User: The target is a zinc finger DksA/TraR C4-type domain-containing protein from the unclassified Parcubacteria group.

Target sequence: MTPEQLEQFKKILAEEKSRIEKELSEIGQKNPKIEGNFNVRFPQYGQGKDENAQEVTEFEKNKALEASLEKRLNEIIETLKKIEKDGYGICQNCSSEIEKPRLKAMPTAALCSSCAKKI

Starting minibinder: QFIEELKEKIKAFARELLRSGKELTVFSIGEEYARLYPDNSAAIIILVNDEAFINEYYEIMIEQ

Backbone model:
């Protein structure tokens, strides 16, 4: 893989990282010392037990979103580490090179197409 | 069933963009689709980060 191709993937990953961090910041708080770590903030319930059902529903949706977005964010962070360490584009299951079209479709791909289909 | 309908719509959108000659990641397709349908942006982001969807998108991309 050429240095130009690696730079292109870094830029794509950095842009997606920023988008996910923005989404996470809207529903939680970023940990300033740990990249990709957020804590969902939920609305404060008043004195009543069922004071706002819409707020409870929104909190549950935000927890599900937070979990999915954090998983993706951590995958991006790990992929960026591989780019820095010369491990990018190697299938974690069979150690073959991951197909370039697969990396273009999904820059965080960790498995070649053959190993990904085994699931 | 909402997720399945969303998957089919995003796949159709991706085929349209690929036919126009654009090469896009699943991230880029998700961003463009979410701009058109902002009420669903979080569900779209979750879906385009789903491994099964990514494999389907990859197959669409190589059909070129």
């Amino acid at each position: 893989m050429t240095p130009e191709q690696l730079e292109q993937f870094k830029k794509i990953l950095a842009e997606e990282k920023s988008r996910i961090e923005k989404e996470l910041s809207e529903i939680g708080q970023k940990n300033p010392k740990i990249e990709g770590n957020f804590n969902v903030r939920f609305p404060q319930y008043g004195q009543g037990k069922d004071e706002n059902a819409q707020e409870v529903t929104e909190f549950e949706k935000n927890k599900a979103l937070e979990a999915s977005l954090e998983k993706r964010l951590n995958e991006i962070i790990e992929t960026l580490k591989k780019i820095e360490k010369d491990g990018y584009g190697i299938c974690q299951n069979c150690s073959s090179e991951i197909e370039k079209p697969r990396l273009k479709a999904m820059p965080t791909a960790a498995l070649c197409s053959s190993c990904a289909k085994k699931i | 069933q909402f997720i399945e309908e969303l998957k089919e719509k995003i796949k159709a959108f991706a085929r349209e963009l690929l036919r126009s000659g654009k090469e896009l990641t699943v991230f880029s397709i998700g961003e463009e689709y979410a701009r058109l349908y902002p009420d669903n942006s979080a569900a779209i982001i979750i879906l385009v980060n789903d491994e099964a969807f990514i494999n389907e998108y990859y197959e669409i991309m190589i059909e070129q």

Advisor: All structures and binding effects discussed here are inferred by computation, not observed.

User: What does Phe27→Leu/Tyr57→Trp do to the binder?

Advisor: It is expected to hurt, so the starting sequence remains the working design. Phe27, in helix 2, lies against the target's Glu16, Arg72, Met106 and Pro107, while Tyr57, in helix 4, rests on target Ala105. The variant cannot be placed reliably. Leucine may fill less of the ring's space, or tryptophan may be too bulky, but their effects cannot be separated.

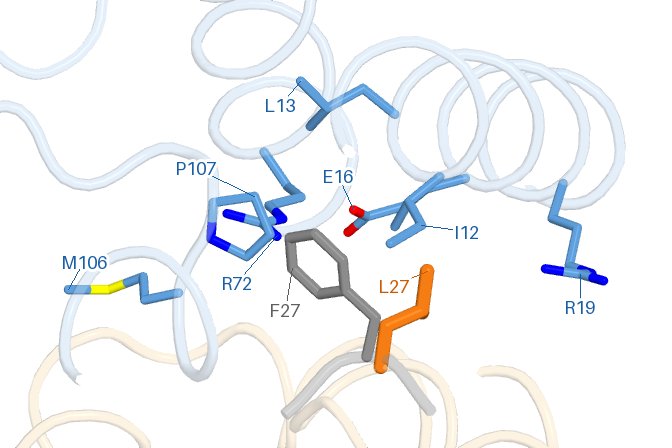
Phe27→Leu near target Glu16, Arg72, Met106 and Pro107, with the old side chain gray, the new one orange and target residues blue. Dashes in these pictures mark polar contacts in a single prediction; the discussion ignores those that don't recur across predictions.

User: And Glu23→Asp/Tyr57→Lys?

Advisor: The predicted effect is negative, and the pair is dropped. The binder's loop residue Glu23 forms a salt bridge with target Lys104, which the shorter aspartate might not reach. Lysine also replaces the ring over target Ala105 with a charge. The variant's position is uncertain, and either substitution could be responsible.

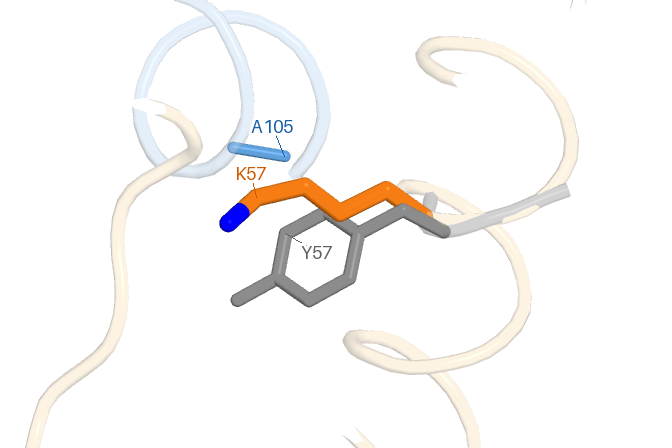
Tyr57→Lys beside target Ala105.

User: What about Glu51→Tyr, in helix 4?

Advisor: This is predicted to be neutral and is not kept. Glu51 has no consistent partner here, whereas tyrosine lies against target Lys71 and Met106 and hydrogen-bonds to Glu75. Binder Ile46 also reaches target Ala64. However, binder Thr25 leaves target Ile12 and binder Ile45 leaves target Glu23, which may cancel the gains.

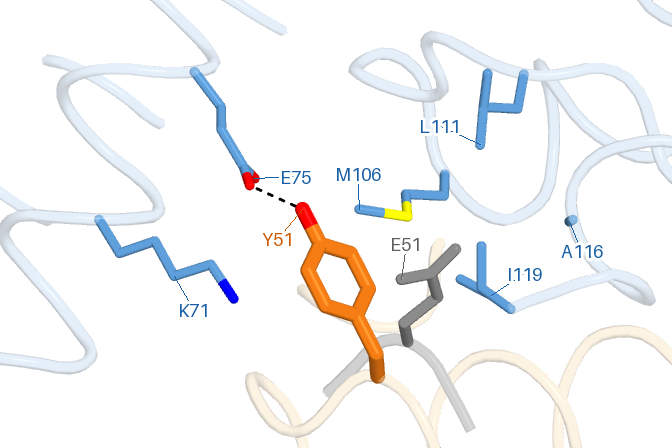
Tyrosine from Glu51→Tyr among target Lys71, Glu75 and Met106.

User: How does Val26→Ser fare?

Advisor: It is expected to hurt, so valine stays. Val26, in helix 2, makes a backbone-to-backbone hydrogen bond with target Ala105, while the serine variant finds no dependable placement. Serine could make the same bond, so the cause may be its polar hydroxyl or its weak preference for helices.

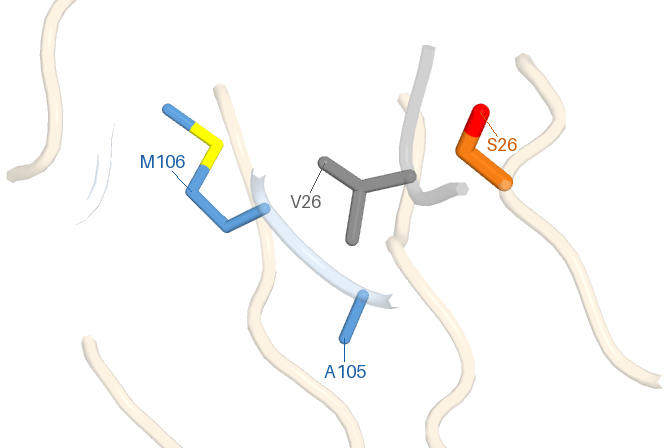
Val26→Ser laid onto the working design's pose, by target Ala105 and Met106.

User: What happens with Asn49→Gln, in helix 3?

Advisor: The predicted effect is strongly positive, and this becomes the working design. Asparagine touches and hydrogen-bonds to target Arg72. Glutamine, one methylene longer, instead bonds to target Ser68, including its backbone.

Nearby, binder Thr25 and Ser28 gain hydrogen bonds to target Glu16, and Phe27 meets target Ile20. The binder's Thr25, Glu31 and Ile45 lose their packing against target Ile12, Arg19 and Glu23, respectively. The longer amide seems to let the whole binder sit more favorably.

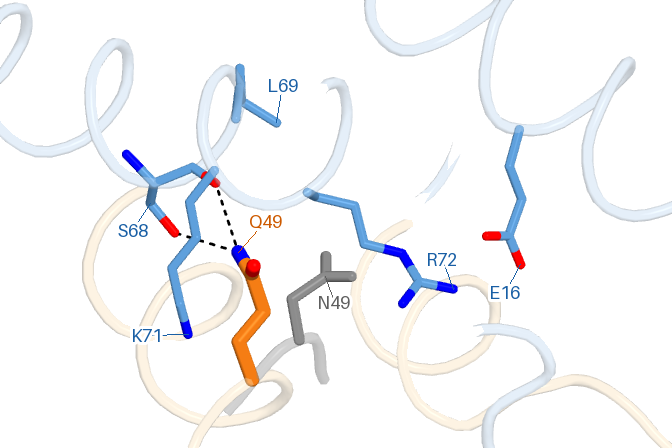
Asn49→Gln with target Ser68 and Arg72.

User: What does Ser28→Arg do in helix 2?

Advisor: It is predicted to be beneficial and is carried forward. Serine hydrogen-bonds to target Glu16 and Arg19, while arginine lies along Arg19 despite their like charges. Binder Ala42 gains contact with target Leu65, and Thr25 loses its bond to target Glu16. Arginines can stack, and neighboring glutamates may soften the repulsion, but the contacts do not clearly explain the gain.

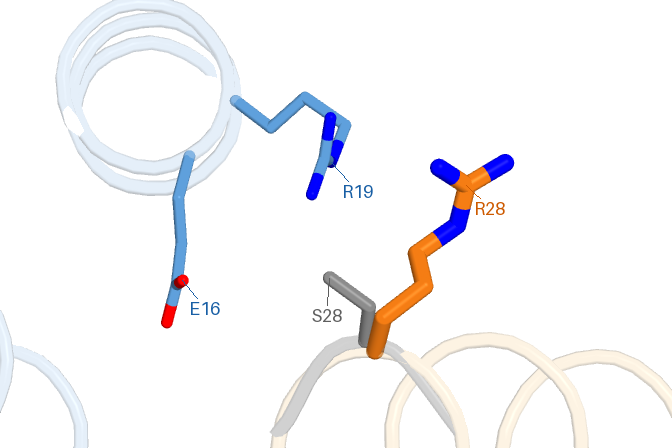
Ser28→Arg alongside target Glu16 and Arg19.

User: And Ile54→Thr, in helix 4?

Advisor: Little change is expected, and isoleucine stays. Both side chains rest against target Met106, and binder Ile46 picks up target Ala64. Threonine keeps a branched shape and a methyl group, apparently enough for this contact.

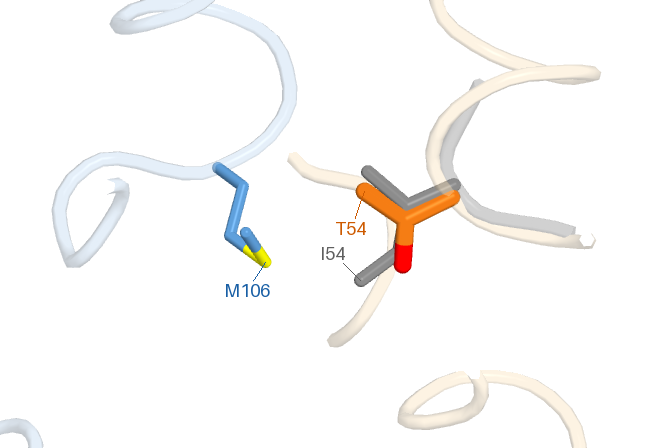
Ile54→Thr next to target Met106.

User: How about Ile45→Tyr, in helix 3?

Advisor: It is predicted to be neutral, leaving the working design unchanged. Isoleucine touches target Leu65. Tyrosine keeps that contact, extends to target Leu69 and Glu23, and hydrogen-bonds to the latter. Binder Ala42 and Gln49 also meet target Ala64 and Arg72, respectively. The ring fits, but a larger footprint brings no evident advantage.

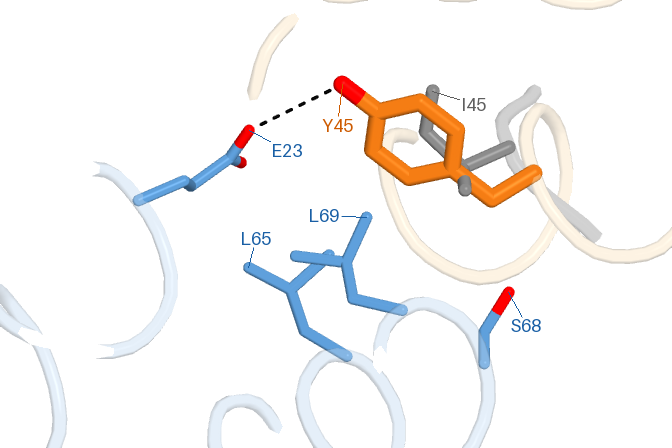
Ile45→Tyr facing target Glu23, Leu65 and Leu69.

User: What comes of Tyr58→Met, in helix 4?

Advisor: This step is expected to help and joins the working design. Like tyrosine, methionine lies against target Pro101 and Arg102, and its flexible chain may fit them more easily. Binder Asn55 loses its hydrogen bond to Arg102, while Gln49 gains contact with target Arg72 and Glu51 with target Ala116.

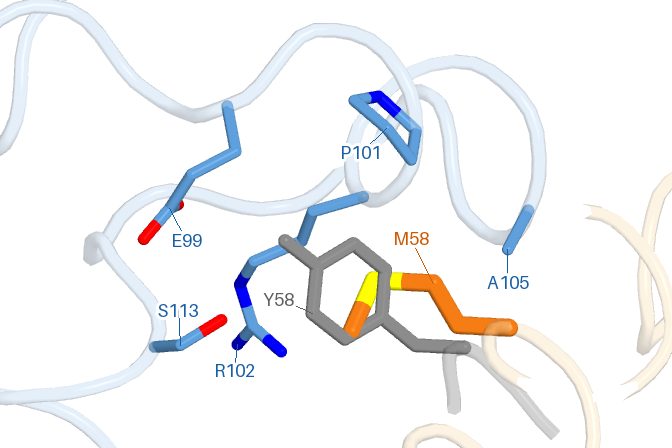
Tyr58→Met by target Pro101 and Arg102.

User: What about Val26→Ala?

Advisor: The predicted effect is positive, so alanine is kept. The backbone bond to target Ala105 persists, and binder Glu23 regains its salt bridge with target Lys104, though Glu51 leaves target Ala116. Since serine is unfavorable here, smallness alone is not the explanation. Alanine is also nonpolar and favors helices, which may hold the backbone in place.

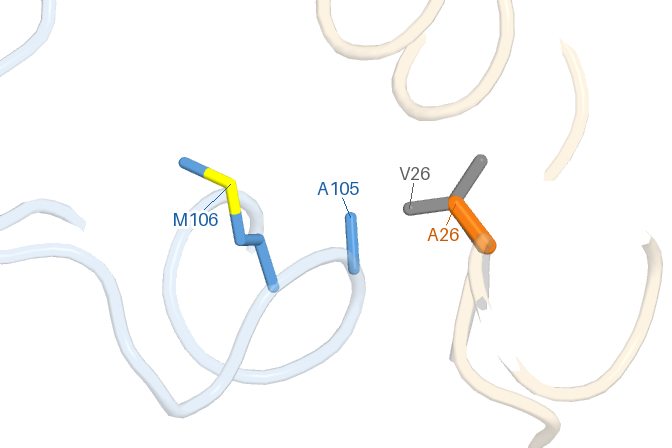
Val26→Ala beside target Ala105 and Met106.

User: And Glu51→Leu?

Advisor: It is predicted to be strongly deleterious and is discarded. In the current working design, Glu51 forms a salt bridge with target Arg102. Leucine cannot, and the variant has no trustworthy placement. Tyrosine is tolerated in the earlier design, but there the bridge is not established and tyrosine has a polar partner of its own. This position probably needs some polar interaction.

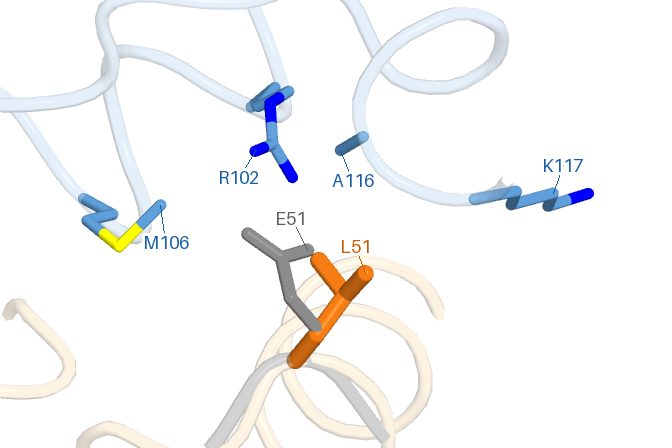
Glu51→Leu laid onto the working design's pose, near target Arg102, Met106 and Ala116.

User: What does Glu31→Asn do in helix 2?

Advisor: It is expected to hurt considerably, so glutamate stays. Glu31 forms a salt bridge with target Arg19, whereas the shorter, uncharged asparagine only grazes target Glu23. Binder Thr25 gains packing and a hydrogen bond with target Glu16, and Arg28 gains packing against Arg19, without making up the loss. The acid may matter partly because it offsets those adjacent arginines.

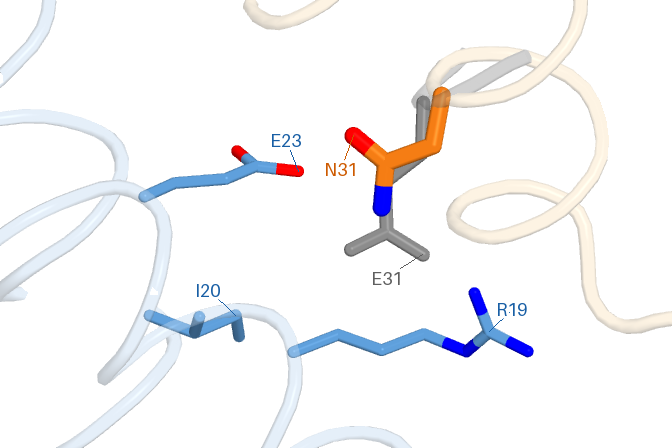
Glu31→Asn near target Arg19 and Glu23.

User: How does Thr25→Phe, in the loop before helix 2, turn out?

Advisor: The predicted effect is strongly negative, and threonine is retained. Threonine sits against target Pro107. Phenylalanine keeps that contact and adds target Ile12 and Glu16, so lost contacts do not explain the result. Perhaps the ring crowds the site, or threonine's hydroxyl helps cap the helix that follows.

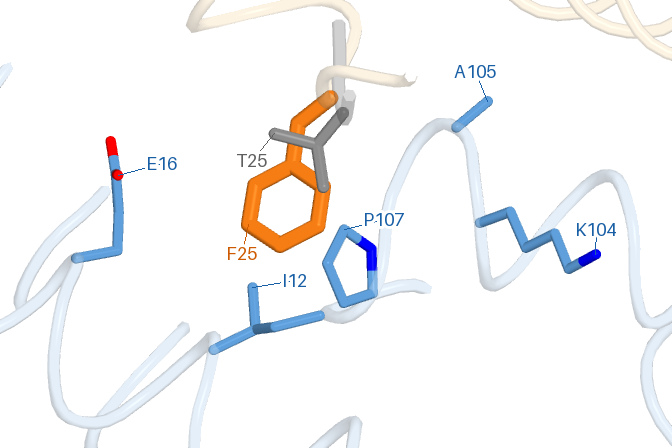
Thr25→Phe among target Ile12, Glu16 and Pro107.

User: And Leu24→Lys, in the same loop?

Advisor: This is predicted to be highly deleterious and is not adopted. Leucine only brushes target Lys104, yet the lysine variant cannot be positioned with confidence. So slight a contact explains little. The new charge might repel Lys104 or unsettle the binder's own loop.

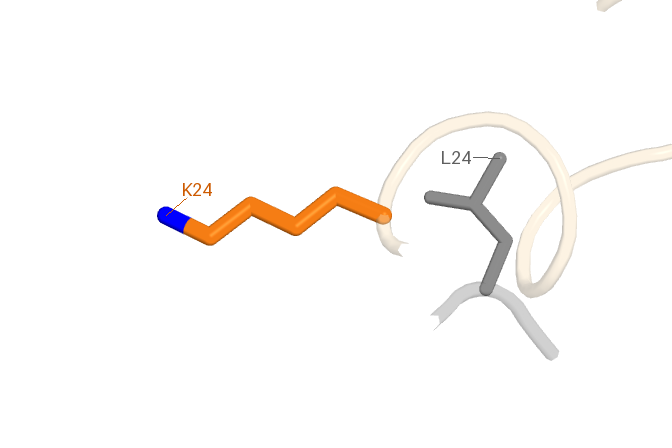
Leu24→Lys laid onto the working design's pose, with no target residue close enough to draw.

User: What about Leu24→Tyr/Ile46→Leu?

Advisor: The predicted effect is neutral, and neither is kept. Old and new side chains alike only skim the target, at Lys104 for position 24 and at Ser68 for position 46 in helix 3. Binder Arg28 gains packing against target Arg19, while binder Glu23 loses its bridge to Lys104. Both positions seem to accept these uncharged replacements, at least together.

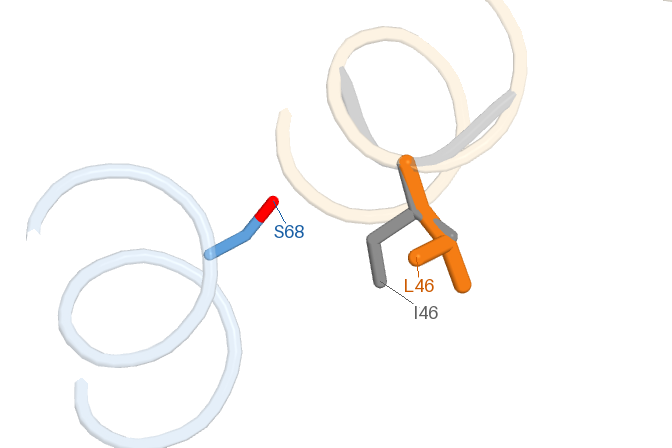
Ile46→Leu beside target Ser68.

User: What happens with Ser20→Ala/Ser41→Lys?

Advisor: The pair is expected to help and enters the working design. Position 20, in helix 1, has no lasting target contact either way, though alanine may steady the helix. In helix 3, Ser41 hardly reaches target Leu65, whereas lysine lays its carbon chain against it and forms a salt bridge with target Glu23. That is a plausible source of the gain, but neither substitution is tested alone.

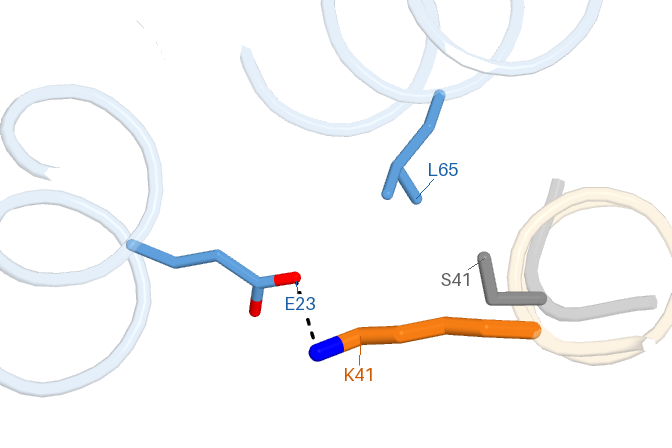
Ser41→Lys with target Glu23 and Leu65.

User: Which design is best overall?

Advisor: The one carrying Ser20→Ala/Val26→Ala/Ser28→Arg/Ser41→Lys/Asn49→Gln/Tyr58→Met. It is predicted to bind far better than the start, with a confidently modelled interface.

Its sequence: QFIEELKEKIKAFARELLRAGKELTAFRIGEEYARLYPDNKAAIIILVQDEAFINEYMEIMIEQ

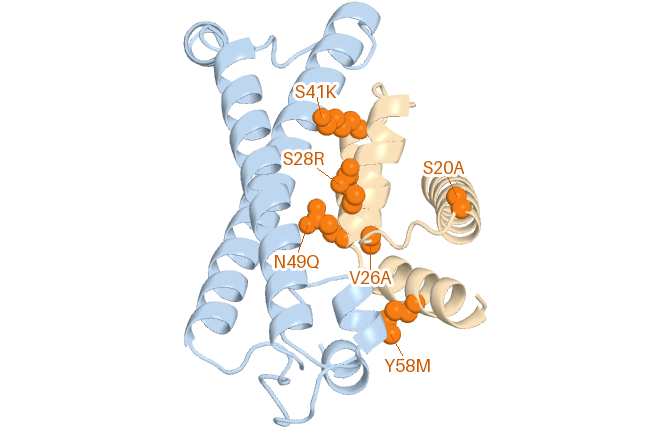
The whole final complex, with the target pale blue, the binder pale orange and side chains that differ from the start as orange spheres.

User: What does this target want from a binder?

Advisor: The predictions favor a nonpolar center with well-placed polar partners around it. In helix 2, that means a small, helix-forming Ala26 whose backbone bonds to target Ala105, beside Phe27 against target Glu16, Ile20, Leu69 and Arg72. In helix 3, they favor an amide at 49 long enough to reach target Ser68, with Ala42 and Ile45 covering target Leu65. In helix 4, the binder's Ile54, Tyr57, Met61 and a flexible Met58 cover the target's Pro101, Arg102, Lys104, Ala105 and Met106.

Among charged residues, they favor binder Glu31 against target Arg19, with Arg28 alongside, and binder Glu51 against target Arg102. Binder Lys41 with target Glu23 and binder Glu23 with target Lys104 also appear suitable, though neither is tested in isolation.

They disfavor serine at binder position 26, a bulky ring at 25, lysine at 24, and removing the acids at 31 or 51 once their salt bridges have formed. Extra contacts alone, as with tyrosine at 45, bring no predicted gain.